# A nanobody against a Spo0B domain-containing protein

The target, a Spo0B domain-containing protein: MNRRDIYFKMKHDFANQLQLIDTYTQLGEHEKRDRLIQSVVMSFKDEQDFLKLPLNQTIDCYIRYKIEQHKFDFAFEIGTLSSAIGLYDRRVSSIFNDVFADAGHRIEEKGLITISIFETEAAFELLFVLTGRIMDKAIHPAITEMNQNLVEYEYEINKRGV

The starting nanobody, numbered sequentially along its chain: QVQLVESGGGVVQPGRSLRLSCAASGSVDSIIAMGWYRQAPGKQRELVASIHILLGKINYADSVKGRFTISRDNSKNTMYLQMNSLKPEDTAVYYCYARVVEPDDSRFLVLFMYWGQGTQVTVSS

Co-folded model of the target and the binder:
Amino acid sequence: MNRRDIYFKMKHDFANQLQLIDTYTQLGEHEKRDRLIQSVVMSFKDEQDFLKLPLNQTIDCYIRYKIEQHKFDFAFEIGTLSSAIGLYDRRVSSIFNDVFADAGHRIEEKGLITISIFETEAAFELLFVLTGRIMDKAIHPAITEMNQNLVEYEYEINKRGV
Amino acid sequence: QVQLVESGGGVVQPGRSLRLSCAASGSVDSIIAMGWYRQAPGKQRELVASIHILLGKINYADSVKGRFTISRDNSKNTMYLQMNSLKPEDTAVYYCYARVVEPDDSRFLVLFMYWGQGTQVTVSS
């Protein structure tokens, strides 16, 4: 992957969103337009909350999958997190890679991975929900729920001194 | 599509409690998260609390942690915010929201955001 390809991919995705907003405006579909704008704005904020984390290796893993594969898109739900999550960067990166590789083998049509990261007093909790058409139902150690349209992966990273 | 209706706001003295409700209708099976934002006059909306529907995982803003409790009644598709030990700085319009996975017109799955109309909470000394 080179920098030129990254740049063109990002411009293309943004241009598509703007084109849809313009199309809805021209057609008088103001409710659809407003809903899409809110979704795009929230998606940028959610991704920015993730990108601000002290998780450089994990962020590199995410960007690689975002740019190089087309089987699923990403959404984030990042809770209030201390900077202590940075101590687990390699482990979080390994988890991301494991989930994204597994999810890529299960999806038939383009899907969505929703990534949630929360902190409790005792642990960091990571939840991945692959939504779409699931064609492979093989077992994976982290899967907590699976059906025709959903695969849920759960990981917990215990904090020392709990 | 999802519709959200809030209730339970009002005027209370500091130290008192209020309970907000948010009833969801429509495509409720596609909801993956629900929660509350608030907006004080002249300020941007800020997240107060959220609940991930599938696992029941809960997140709170630091400013309300230990005082507010979010919960959900799945049989009624209703979410609640119990607000204890209210302070004047909790004064705001509180908005229920839902995060919903739906296809857009391009047939891609997108995480959409739905909002209620808001309910006023006023904590006056």

All structures and outcomes here are computed predictions, not experimental measurements.

## CDR2 and CDR3 along the target's strands

We begin with Ser50→Ile in CDR2 and Val101→Ile in CDR3. Ser50 grazes target Glu77, and Val101 packs against target Leu112 and Thr131. Does this pair make the nanobody a weaker binder? Yes, much weaker, the prediction says. No reliable bound arrangement emerges, so crowding by the larger side chains is only a guess. The starting design remains our template, the best so far.

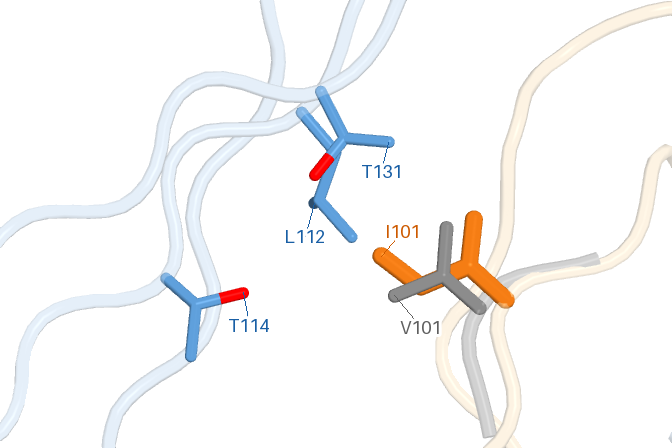
Val101→Ile near target Leu112, Thr114 and Thr131, with the old side chain gray, the new one orange and target residues blue. Throughout, dashed lines are the polar contacts of just the one model drawn; some don't hold up in repeat predictions, and the text doesn't count them.

Take Ser50→Tyr, again beside target Glu77, with Leu109→Ala, where the CDR3 leucine rests on target Thr131. Would these be worth keeping? No, predicted binding declines. The complex cannot be placed with confidence; added bulk at 50 or lost packing at 109 could be responsible.

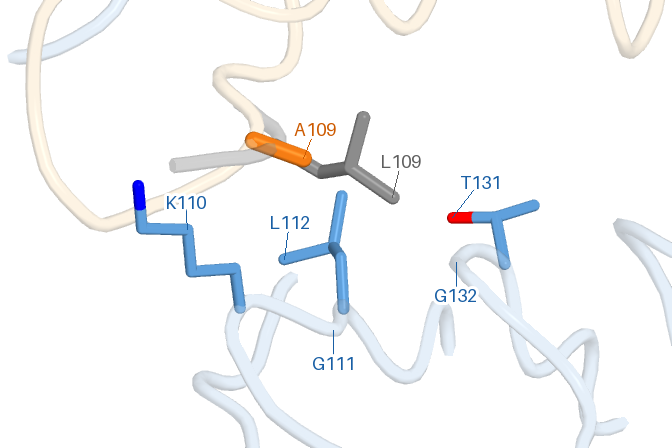
Leu109→Ala near target Gly111, Thr131 and Gly132.

Next come Leu54→Gly, Ile58→Thr and Ser106→Asn. Leu54 lies against target Val129, Leu150 and Glu152, while the other two have no lasting contact. What effect should we expect? Binding is expected to improve, and this mutant becomes the template. Gly54 only brushes target Glu145 and Glu152, Thr58 stays clear, and Asn106 grazes target Leu20. Elsewhere, binder Asp104 and Phe112 gain packing on target Leu20 and Leu36. Perhaps the loops settle differently, but no single mutation can take the credit.

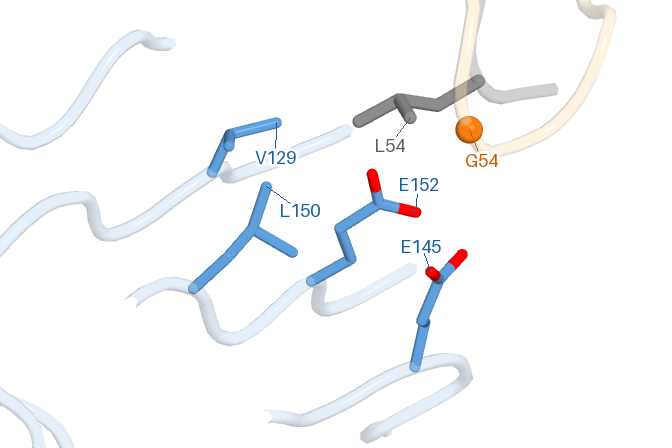
Leu54→Gly near target Val129, Glu145, Leu150 and Glu152.

Now pair Ser50→Lys, at the edge of target Glu77, with Leu111→Met, where the leucine packs on target Ala75. Is this an improvement or a regression? A predicted regression. Lys50 forms a salt bridge with Glu77 and leans on target Phe118, and Met111 keeps the Ala75 contact, but binder Phe112 leaves target Leu36. Burying a lysine may cost more than its salt bridge repays.

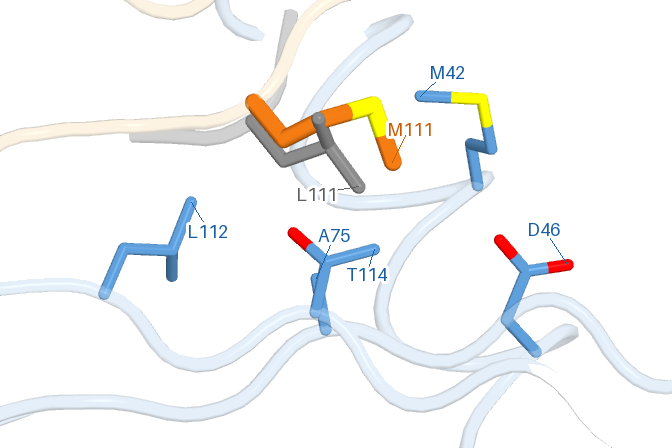
Leu111→Met near target Met42, Ala75 and Leu112.

Consider Leu55→Arg and Leu109→Trp. Leu55 touches target Leu127, and Leu109 covers target Gly111 and Thr131. Keep, cut or indifferent? Keep: modelled binding improves, giving a new template. Arg55 packs on target Thr144 and forms a salt bridge with target Glu154, while Trp109 extends its cover to target Gly132. Both plausibly help, since a positive charge suits an acidic patch and a flat ring can lie close over glycines.

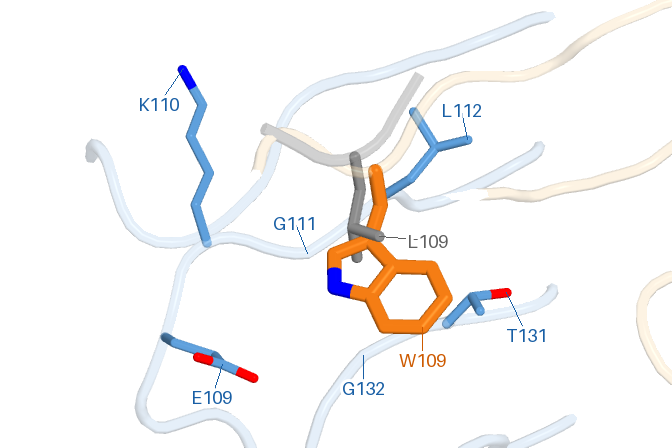
Leu109→Trp near target Gly111, Thr131 and Gly132.

## Around target Arg35 and Glu77

The next mutant carries Glu102→Leu and Phe112→Leu in CDR3. Glu102 forms a salt bridge with target Arg35, and Phe112 packs on Arg35 and target Ser39. Is the nanobody now stickier? No, it is predicted to be less sticky. Leu102 has no lasting contact, the smaller Leu112 merely skims the helix, and binder Asp105 loses its bonds to target Tyr24 and Lys32. Removing both a charge partner and a ring probably loosens this side of the loop.

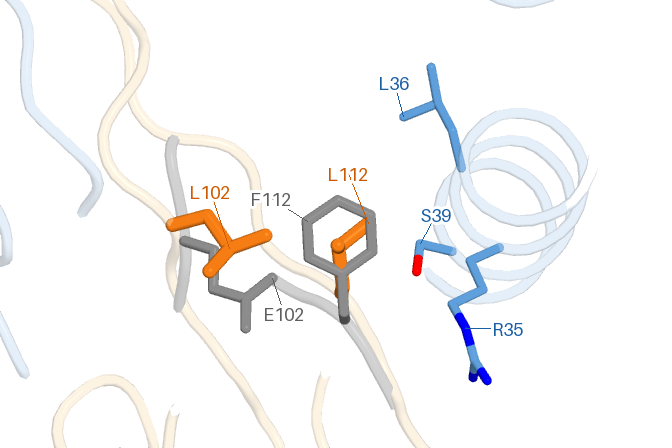
Phe112→Leu and Glu102→Leu near target Arg35, Leu36 and Ser39.

Ala33→Ser changes a single CDR1 residue that makes no stable contact. Does it weaken binding? No, computed binding is stronger, and the serine joins the template. Its hydroxyl hydrogen-bonds to target Glu77, taking over from binder His52, while binder Asn59 gains a hydrogen bond to the backbone of target Thr80. A small donor seems to satisfy the carboxylate without crowding it.

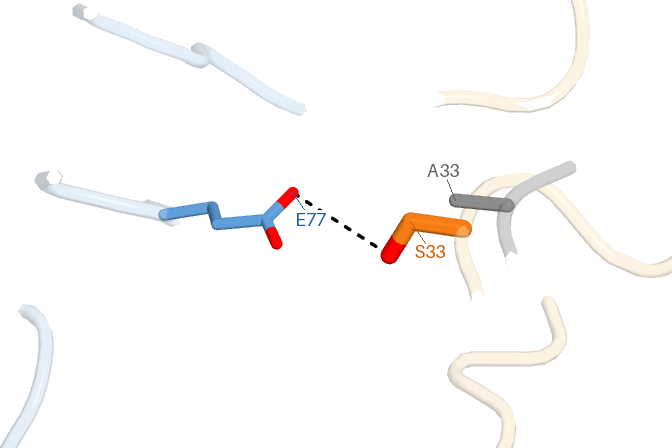
Ala33→Ser beside target Glu77.

Now try Ser50→Lys with Arg55→Gly. Ser50 lightly touches target Glu77 and Phe118, and Arg55 pairs with target Glu154. Would adopting them pay off? No, binding declines in the prediction. Lys50 again makes a salt bridge with Glu77, while Gly55 trades the Glu154 pairing for a backbone hydrogen bond to target Glu152. The new bonds apparently do not make up for the lost arginine or the added bulk at 50.

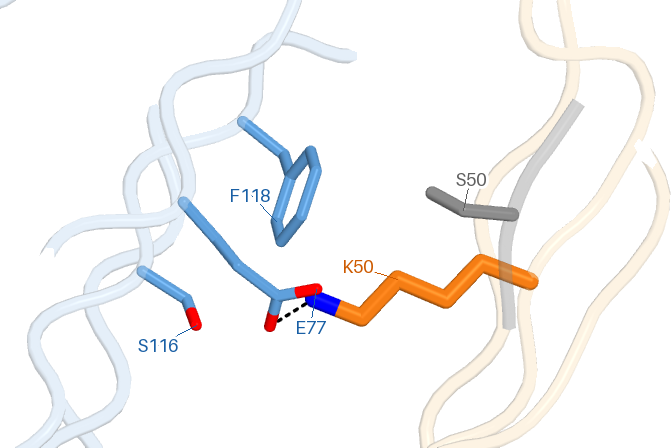
Ser50→Lys near target Glu77, Ser116 and Phe118.

Here are Ser33→Thr, Arg107→Lys and Leu111→Ile. Ser33 bonds to target Glu77, Arg107 has no settled partner, and Leu111 packs on target Ala75 while its backbone bonds to target Ser39. What is the expected effect? Weaker binding. Ile111 preserves those contacts and Lys107 grazes target Lys110, but Thr33 loses the hydrogen bond. Its extra methyl may turn the hydroxyl away, though the other mutations could contribute.

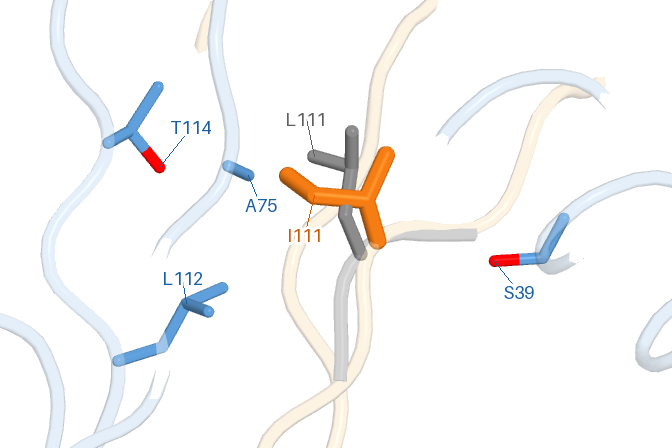
Leu111→Ile near target Ser39, Ala75 and Leu112.

Take Ile32→Pro, Arg99→Asn and Arg107→Tyr. Ile32 rests on target Thr114, and Arg107 is unengaged. Arg99 forms a salt bridge with target Asp46, bonds to the backbone of target Phe76 and packs on target Glu77. Better or worse than the template? Far worse, by prediction. Pro32 and Asn99 hardly reach the target, and Tyr107 finds no partner. Short, neutral asparagine cannot span this acidic site, a likely cause, although proline may also distort CDR1.

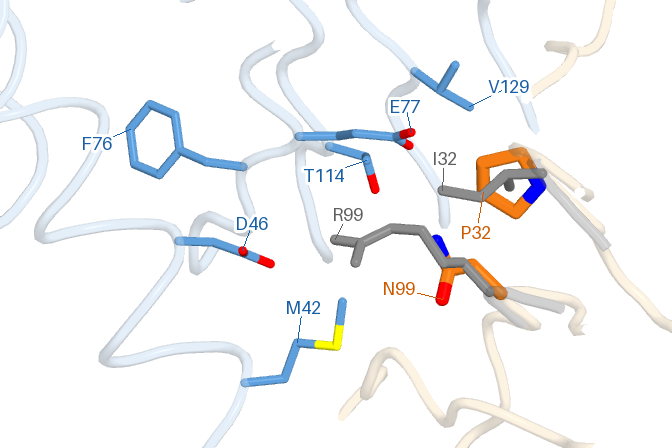
Arg99→Asn and Ile32→Pro near target Asp46, Phe76, Glu77 and Thr114.

## The CDR3 tip and the flanks of CDR2

Next are Asp104→Leu and Arg107→Gly. Asp104 sits against target Leu20, and Arg107 still lacks a steady contact. Do we keep them or cut them? We keep them in the template, because predicted binding improves. Leu104 packs on both target Leu20 and Leu36, a hydrophobic patch that should suit it better than a carboxylate. Gly107 just brushes target Lys110; removing a positive charge there may also help.

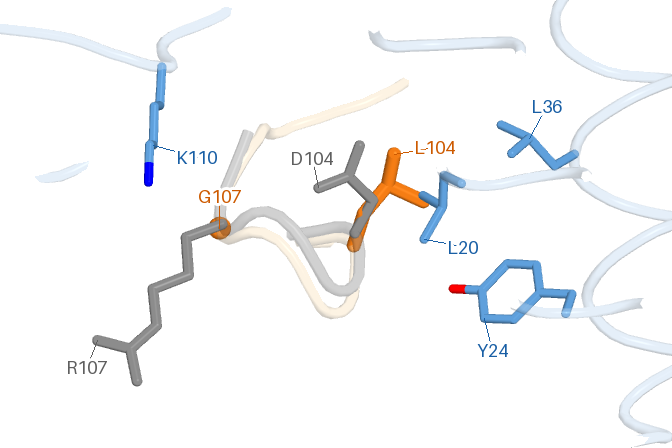
Asp104→Leu and Arg107→Gly near target Leu20, Leu36 and Lys110.

Now combine Arg55→Lys, Asn106→Tyr and Leu111→Ile. Arg55 meets target Thr144 and Glu154, Asn106 bonds through its backbone to target Lys110, and Leu111 contacts target Ser39 and Ala75. Does the nanobody grip more tightly? No, less tightly in the model. Ile111 adds packing on target Met42 and Leu112, and Tyr106 reaches target Leu20, but the Lys110 bond goes. Lys55 keeps Thr144 yet misses Glu154, suggesting that positive charge alone is not enough.

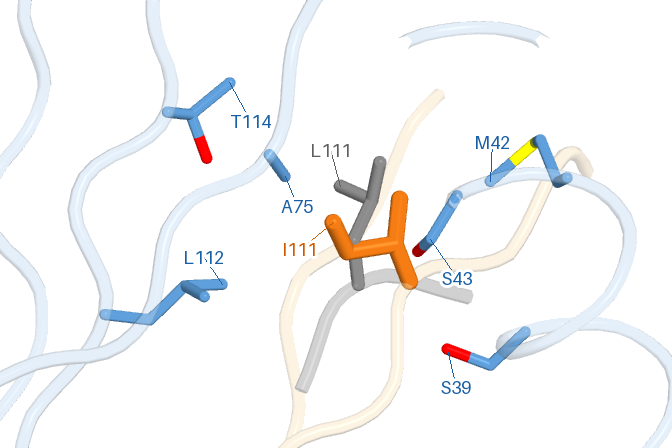
Leu111→Ile near target Ser39, Met42, Ala75 and Leu112.

Arg55→Asn alone changes the residue that packs on target Thr144 and pairs with target Glu154. Is the result a weaker binder? Yes, weaker as computed. Asn55 touches Glu154 without a salt bridge, and neighboring binder Lys57 loses its own bridge to that residue. Glycine, lysine and asparagine all miss the pairing at 55, so arginine's reach and charge together seem to matter.

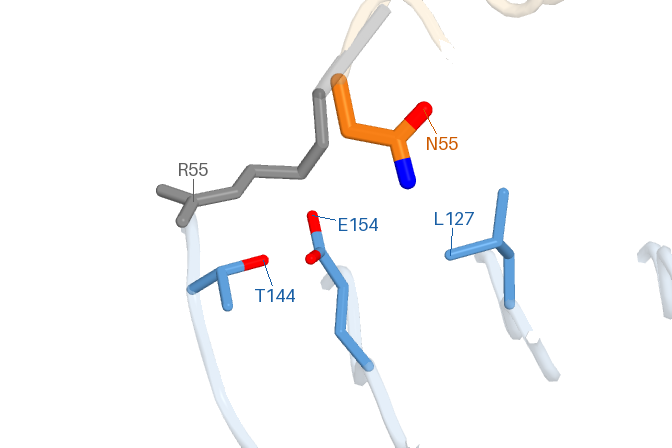
Arg55→Asn near target Leu127, Thr144 and Glu154.

Consider Asn59→Leu, Val101→Ser and Leu104→Met. Asn59 packs on target Gly79 and Phe118 and bonds to the backbone of target Thr80. Val101 touches target Leu112 and Thr131, and Leu104 touches target Leu20 and Leu36. Is this set worth adopting? No, modelled binding falls. Met104 adds target Gln17, but Leu59 retains only Gly79, and Ser101 hydrogen-bonds to Thr131 while leaving Leu112. Lost polar anchoring at 59 and lost hydrophobic packing at 101 are both plausible costs.

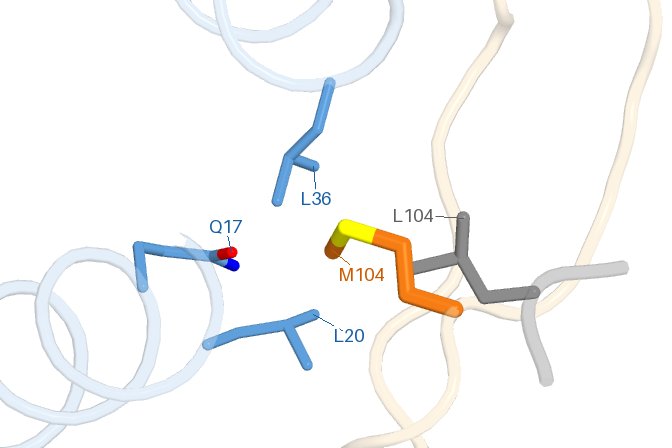
Leu104→Met near target Gln17, Leu20 and Leu36.

## The sheet face and the Ser39 helix

Next we have His52→Phe, Asn106→Val and Leu111→Ile. His52 packs on target Leu127, Asn106 bonds to target Lys110, and Leu111 meets target Ser39 and Ala75. What should happen to binding? It is expected to drop sharply. Phe52 adds contact with target Ser116 and Phe118, and Ile111 with target Leu112, but Val106 disengages and binder Ser33 loses its bond to target Glu77. The larger, nonpolar ring may disturb that polar site, though its effect is not isolated.

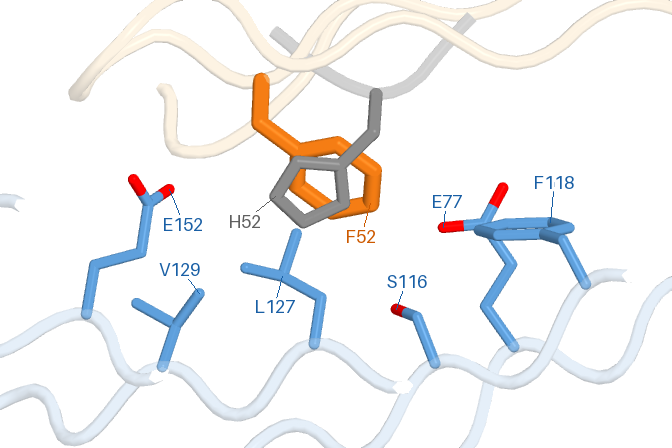
His52→Phe near target Glu77, Ser116, Phe118 and Leu127.

Take Lys57→Val with Leu111→Lys. Lys57 lies across target Phe118 and Leu127, with salt bridges to target Glu125 and Glu154; Leu111 contacts target Ser39 and Ala75. Is this a step forward or back? Back, according to the prediction. Val57 keeps the packing but cannot pair with the acids. Lys111 gains a salt bridge to target Asp46 and a bond to the backbone of target Phe76, apparently too little compensation, perhaps because binder Arg99 already serves both.

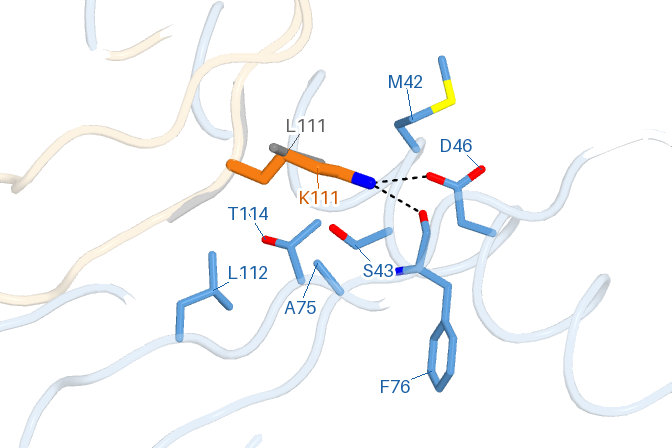
Leu111→Lys near target Asp46, Ala75 and Phe76.

Now try Thr58→Val and Val110→Pro. Thr58 grazes target Phe118, and Val110 skims target Ser39 and Leu112. Keep, cut or indifferent? Cut, as predicted binding worsens. Val58 drifts out of contact, and Pro110 touches as lightly as valine does. Elsewhere, binder Ser33 and Lys57 lose their bonds to target Glu77 and Glu154. The direct contacts explain little; altered loop geometry is one possibility.

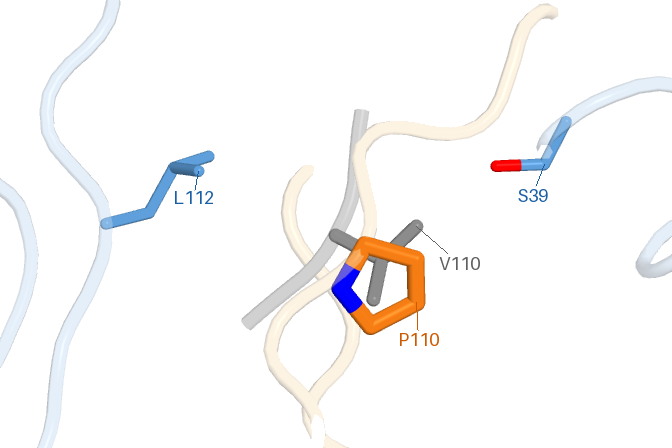
Val110→Pro near target Ser39 and Leu112.

## What the target asks of a binder

The best design carries Ala33→Ser, Leu54→Gly, Leu55→Arg, Ile58→Thr, Asp104→Leu, Ser106→Asn, Arg107→Gly and Leu109→Trp. It has a confidently modelled interface and is predicted to bind far better than the start.

Its sequence: QVQLVESGGGVVQPGRSLRLSCAASGSVDSIISMGWYRQAPGKQRELVASIHIGRGKTNYADSVKGRFTISRDNSKNTMYLQMNSLKPEDTAVYYCYARVVEPLDNGFWVLFMYWGQGTQVTVSS

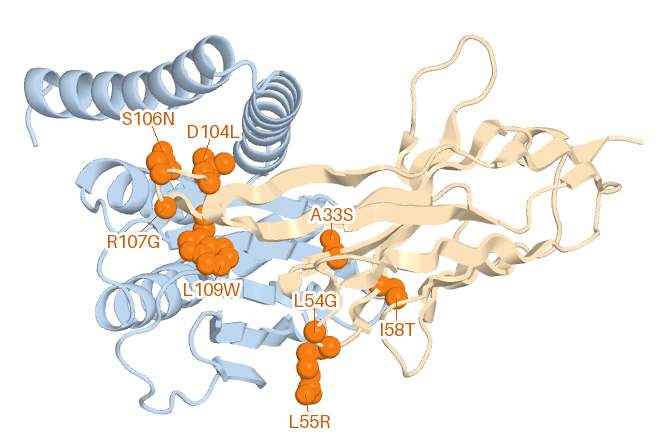
The whole final complex, with the target pale blue, the binder pale orange and side chains that differ from the start as orange spheres.

The predictions favor long, positive side chains facing the target's acids: binder Arg55 and Lys57 toward Glu154 and Glu125, and binder Arg99 toward Asp46 and Glu77. They favor small hydrogen-bond donors too, with binder Ser33 at target Glu77 and binder Asn59 at the target Thr80 backbone. Binder Glu102 and Asp105 supply negative partners for target Arg35 and Lys32.

Nonpolar packing comes from CDR3: Leu104 on target Leu20 and Leu36, Trp109 over target Thr131 and Gly132, Val101 on target Leu112, Leu111 on target Ala75, and Phe112 against target Arg35 and Ser39.

Only Ser33 and Arg55 are backed by single mutations, so the rest is less certain. With that caution, the predictions favor avoiding extra bulk at binder positions 33, 50 and 52, replacements for Leu111, and any change that gives up an established salt bridge or hydrogen bond just to add contact elsewhere.